# A minibinder against a Hyphomicrobiales acyl dehydratase

The surface this binder covers on its target, an acyl dehydratase from Hyphomicrobiales, is a stretch of β-strands bordered by loops and short helical segments. It mixes aromatic, aliphatic and charged side chains.

Target sequence: MSKAASVQGSRYFEDFSVGDIYKHFRGKTVKENDAVTICNMVLNSASGHFNDDLMSGTAIGESIVYGGVTISMVIGLAAQDTASNAIRELGMDNIKLLSPVKHGDTLYAYSEVLDTADDEQGGVVTFRHYGVNQKDKLVFQGERRVLLKKRGA

Starting binder, 90 residues: GAYELILTVDVDGKPYQVHLYFEDEDEDDVHVEIVMEVGGRRMVRSATVPKEDIRDIERAAKILFQSAVADADDDDDDDDDEEALRLMAQ

All structures and binding effects here are computed, and only experiments could confirm them. Each mutant carries swaps in the binder and is compared with the reference, the best design so far, from which it is made.

## Helix 1 and the target's strands

Q: Is the interaction with the target likely to be reinforced by Gln66→Met?

A: No, it is predicted to be undermined. On helix 1, Gln66 hydrogen-bonds to the backbone of target Asp136 and Leu138 and rests against Lys137 and Leu138. Methionine lacks the amide and keeps only the Leu138 packing. The binder also shifts, plausibly because those bonds help position it.

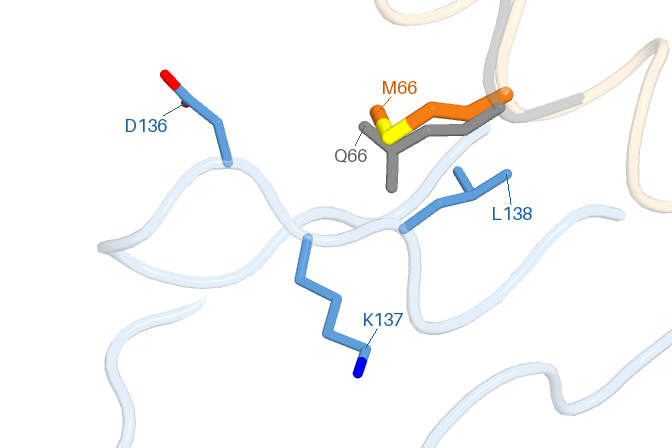
Gln66→Met beside target Asp136, Lys137 and Leu138, with the old side chain gray, the new one orange and target residues blue. These views use one predicted model apiece and draw its polar contacts as dashes; the discussion ignores those that don't recur across predictions.

Q: Does Ala60→Ile hurt or help binding?

A: It is predicted to help, and becomes the reference. Alanine on helix 1 touches target Tyr110, while isoleucine also reaches Ile21, as binder Leu64 now does. Burying more hydrophobic surface probably explains the gain.

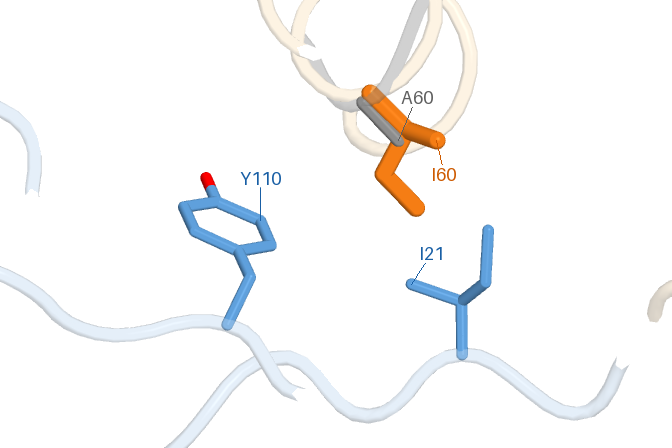
Ala60→Ile with target Ile21 and Tyr110.

Q: Is binding increased, decreased or unchanged by Arg59→Tyr with Gln66→Asp?

A: Sharply decreased, in the prediction. In the reference, helix 1 holds Arg59 near the like-charged target Lys23. The mutant cannot be placed reliably, so its contacts are unknown. Aspartate cannot donate Gln66's hydrogen bonds, though either swap could contribute.

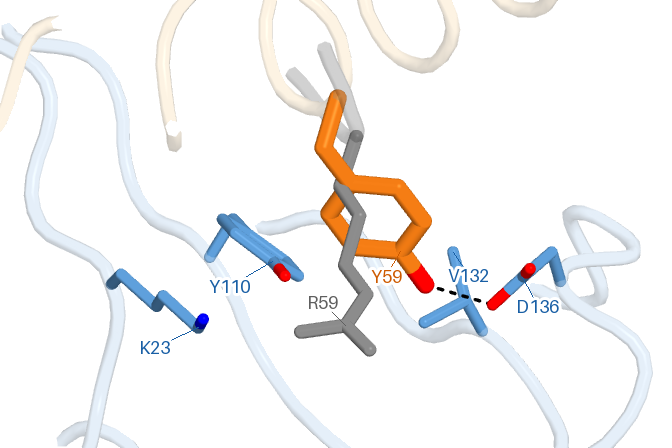
Arg59→Tyr with target Lys23, Tyr110, Val132 and Asp136.

Q: Are Ile63→Glu, Leu64→Arg, Gln66→Glu and Leu87→Ile likely to reinforce the interaction?

A: No, they are expected to undermine it severely. Beforehand, Ile63 lies on target Tyr110, Tyr130 and Val132, Leu64 meets target Ile21, and Leu87 on helix 2 grazes target His49 and Met55. No dependable complex emerges afterward. Charging helix 1's hydrophobic face and removing Gln66's amide are both plausible causes.

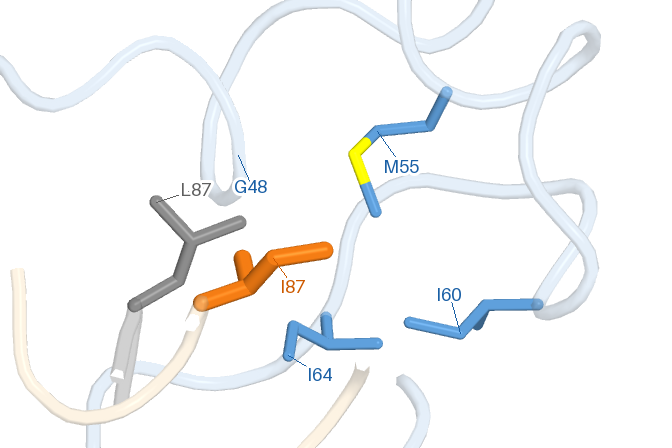
Leu87→Ile with target Gly48, Met55, Ile60 and Ile64.

Q: Does Ile63→Met hurt or help binding?

A: Neither, by the prediction, so Ile63 stays. Methionine covers the same target Tyr110, Tyr130 and Val132, suggesting that this patch accepts either hydrophobic shape. Contact changes elsewhere bring no net benefit.

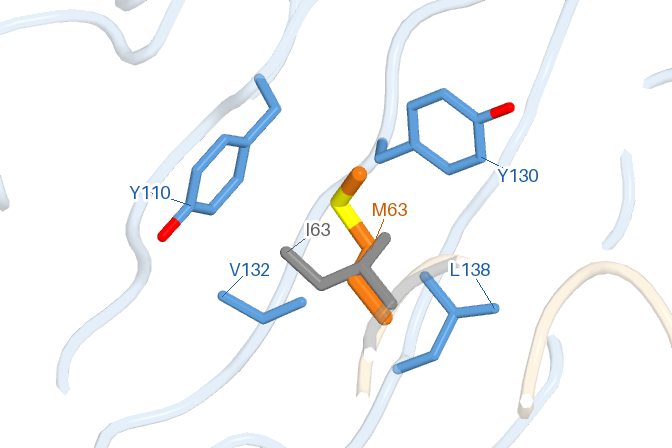
Ile63→Met with target Tyr110, Tyr130, Val132 and Leu138.

## Strand 4 and the two helices

Q: How would you classify binding after Thr48→Asn and Asp74→Ile: increased, decreased or unchanged?

A: Predicted binding is increased, and both swaps are carried forward. Thr48 on strand 4 has no lasting partner. Asn48 pairs its backbone with target Gly19 and Ile21, and hydrogen-bonds to Asp20 and the Val18 backbone. Binder Asp12 also gains a salt bridge to target Lys137, while loop position 74 gives up its bridge to target Lys96. The strand pairing may outweigh that loss, but neither swap is tested alone.

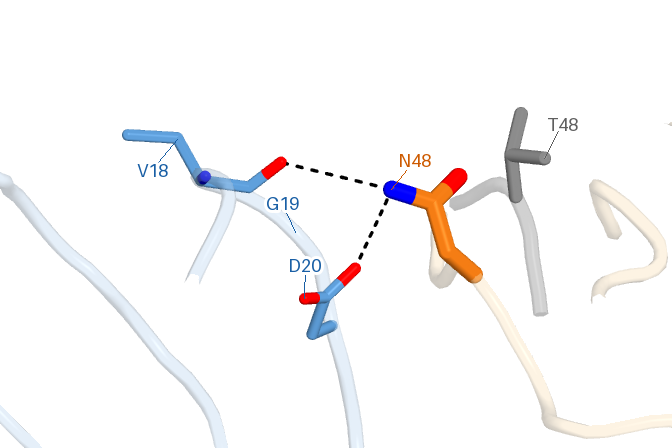
Thr48→Asn with target Val18, Gly19 and Asp20, the old binder overlaid on the new pose.

Q: Is Met88→Gln likely to reinforce the interaction?

A: No, it is predicted to leave it as is, and Met88 stays. This helix 2 methionine leans on target Leu97, whereas glutamine only brushes residues such as Gly67 and Pro100. That packing appears dispensable.

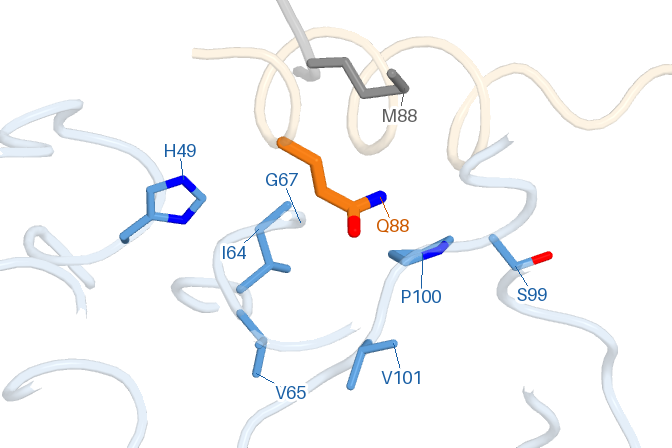
Met88→Gln with target His49, Ile64, Gly67 and Pro100.

Q: Do Arg45→Gln, Ile63→Thr, Glu83→Phe and Ala84→Val hurt or help binding?

A: They hurt modelled binding badly. In the reference, Arg45 on strand 4 sits near target Arg128. On helix 2, Glu83 skims target Thr58 and Ala84 has no regular partner. The mutant's placement is uncertain. Smaller, more polar threonine may cover Ile63's patch poorly, but its share of the loss is unknown.

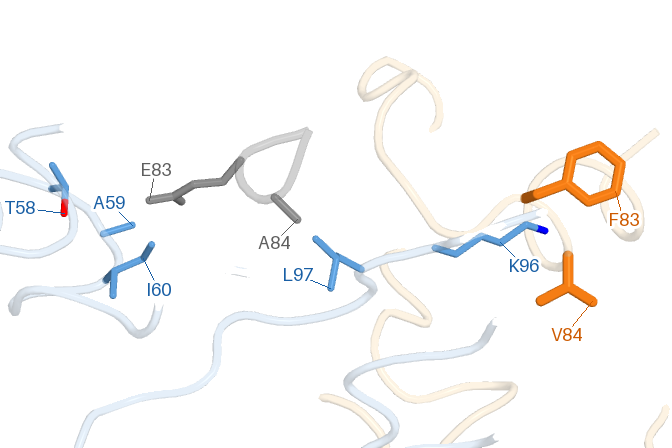
Glu83→Phe and Ala84→Val with target Thr58, Ala59, Ile60, Lys96 and Leu97, the mutant overlaid on the earlier pose.

Q: Is binding increased, decreased or unchanged by Arg45→Val, Ala47→Val, Leu64→Lys and Ala89→Met?

A: Increased, as computed, making this the reference. Val45 makes no lasting contact but removes a positive charge near target Arg128. Val47, like alanine, rests on target Ile21. Lys64 trades leucine's packing on target Tyr130 for a hydrogen bond to it and a salt bridge with Glu112. Loop position 89, previously unengaged, now reaches target Tyr66, Gly67 and Leu97. Better charge matching and added packing may both contribute.

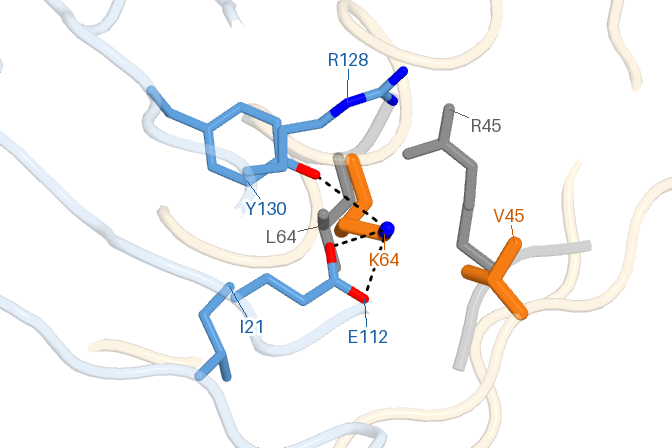
Leu64→Lys and Arg45→Val with target Ile21, Glu112, Arg128 and Tyr130.

Q: Is the interaction likely to be reinforced by Arg55→Gly, Lys64→Phe, Asp71→Glu and Asp80→Glu?

A: No, it is expected to stay much the same, and the reference stands. Loop position 55 is unengaged either way. Phe64 replaces lysine's polar bonds with packing against target Ile21 and Glu112. On helix 1, Glu71 keeps the hydrogen bond to target Gln141 but loses the salt bridges to Lys96 and Arg128. On helix 2, position 80 leaves target Ala59. The contacts do not explain why these losses cost so little.

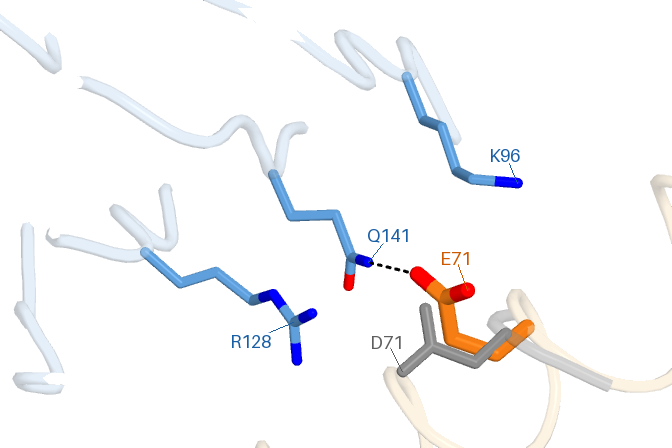
Asp71→Glu with target Lys96, Arg128 and Gln141.

Q: Do Pro50→Asn, Asp56→Tyr, Ile60→Glu and Gln90→Ile hurt or help binding?

A: They are predicted to hurt greatly. In the reference, Pro50 grazes target Ile21 and Tyr22, Asp56 pairs with target Lys23, and the terminal Gln90 backbone bonds to target Asn44 and His49. The mutant has no trustworthy bound arrangement. A charge in Ile60's hydrophobic site and the loss of Asp56's salt bridge are reasonable suspects.

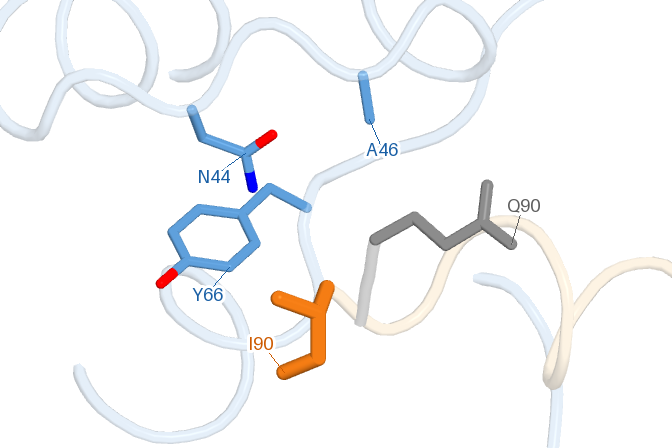
Gln90→Ile with target Asn44, Ala46 and Tyr66.

## The strand edge and surrounding contacts

Q: Does Val47→Asn leave binding increased, decreased or unchanged?

A: Predicted binding is greatly decreased. Valine lies against target Ile21, while asparagine finds no stable partner. Binder Asn48 also loses its bond to target Val18, and binder Asp12 its bridge to target Lys137. Since alanine also packs here, a small nonpolar side chain seems to help seat strand 4.

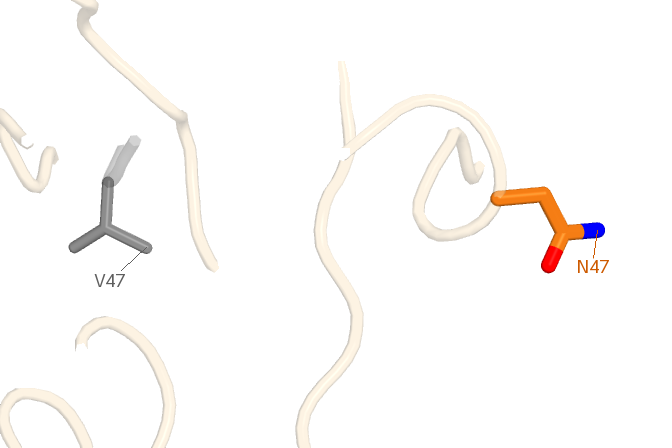
Val47→Asn, the old binder overlaid on the new pose, with no target residue near enough to draw.

Q: With Met89 now alongside, is Met88→Gln likely to reinforce the interaction?

A: No, the modelled interaction is again about the same, so Met88 remains. Glutamine exchanges packing on target Leu97, Ser99 and Pro100 for Ile64. The backbone hydrogen bond to target Gly67 survives, which may explain the tolerance.

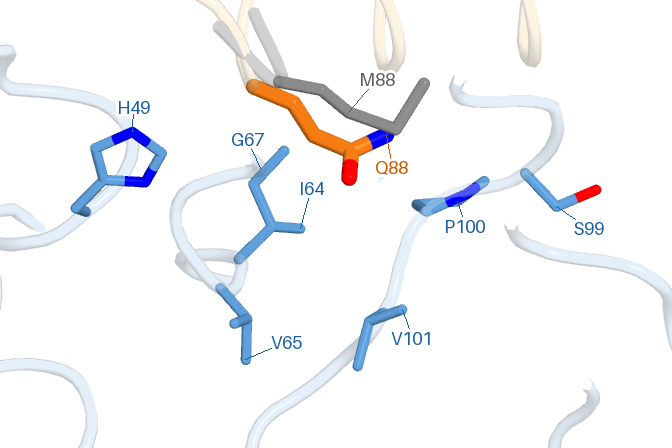
Met88→Gln with target Ile64, Gly67, Ser99 and Pro100.

Q: Do Asp12→Ile, Glu27→Gln, Ile63→Thr and Met88→Tyr hurt or help binding?

A: They hurt, according to the prediction. In the binder's loops, Ile12 cannot form a salt bridge with target Lys137, and Gln27 loses a faint contact with target Ser2. Thr63 retains only target Tyr130, while Tyr88 loses the bond to target Gly67 and merely brushes Ile64. The cost may be spread across these sites.

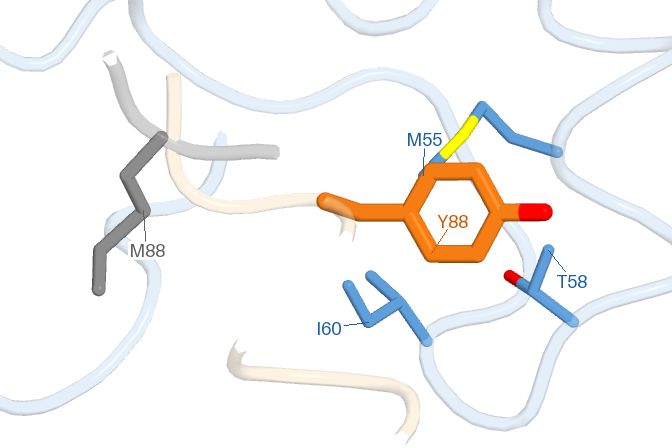
Met88→Tyr with target Met55, Thr58 and Ile60, the old binder overlaid on the new pose.

Q: Is binding increased, decreased or unchanged by Asp29→Ala, Asn48→Ile, Pro50→Ile and Asp71→Asn?

A: Heavily decreased, as modelled. Ala29 on strand 3 loses a salt bridge to target Lys3. Ile48 keeps the backbone pairing but drops the bonds to target Val18 and Asp20, while Ile50 settles against target Tyr22. Asn71 holds only target Gln141. So does Glu71 in a mutant with no net penalty, so the missing salt bridges at 71 may not be the whole cause.

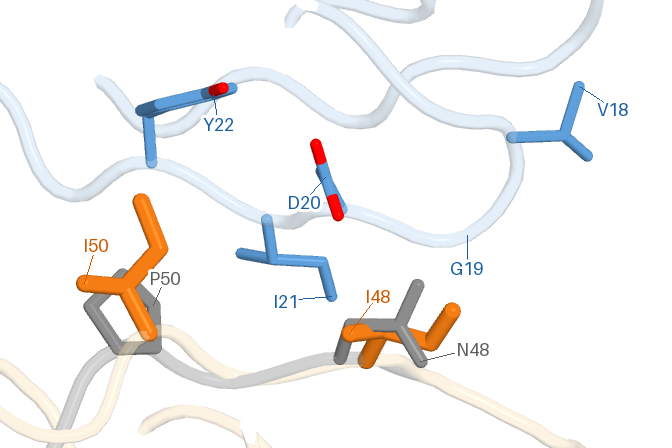
Asn48→Ile and Pro50→Ile with target Val18 through Tyr22.

Q: Is Asp28→Glu likely to reinforce the interaction?

A: No, it is predicted to stay as is, and Asp28 is kept. This loop aspartate hydrogen-bonds to target Ser2 and the Lys3 backbone. The longer glutamate holds neither, suggesting that these contacts add little.

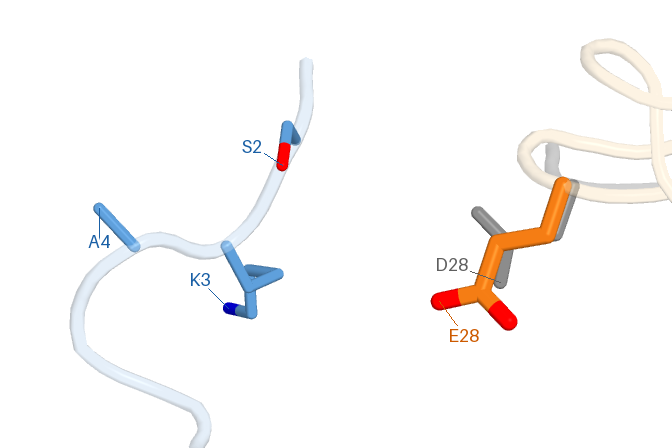
Asp28→Glu with target Ser2, Lys3 and Ala4.

## The whole interface

The best design carries Arg45→Val, Ala47→Val, Thr48→Asn, Ala60→Ile, Leu64→Lys, Asp74→Ile and Ala89→Met. It is predicted to bind far better than the start, with a confidently modelled interface.

Final sequence: GAYELILTVDVDGKPYQVHLYFEDEDEDDVHVEIVMEVGGRRMVVSVNVPKEDIRDIERIAKIKFQSAVADADIDDDDDDDEEALRLMMQ

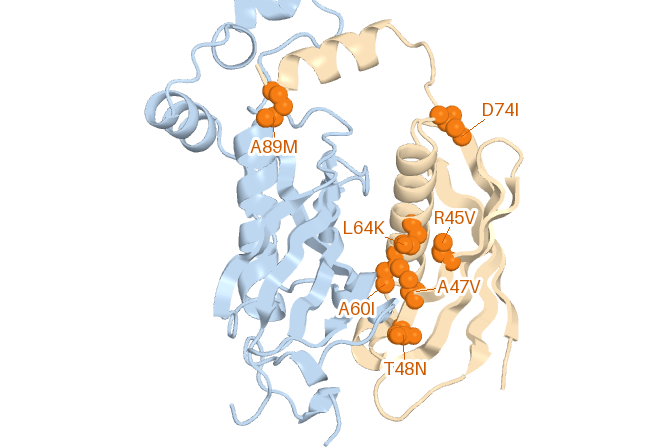
The final complex, target pale blue and binder pale orange, with side chains that differ from the start as orange spheres.

On helix 1, the predictions favor isoleucine at 60 and isoleucine or methionine at 63, covering target Ile21, Tyr110, Tyr130 and Val132. They also favor Gln66, whose amide bonds to the target's loop backbone. On strand 4, they favor a small nonpolar residue at 47, beside an Asn48 that bonds along the target's strand edge.

A neutral residue at 45, Lys64 facing target Glu112, and Met89 against target Tyr66 and Leu97 are supported only in combination. Positions 28 and 88 tolerate glutamate and glutamine, respectively.

The predictions argue most directly against making position 47 polar or removing the amide at 66. Combined mutants also caution against acidic residues at 60 or 63, threonine at 63, and stripping several polar contacts at once.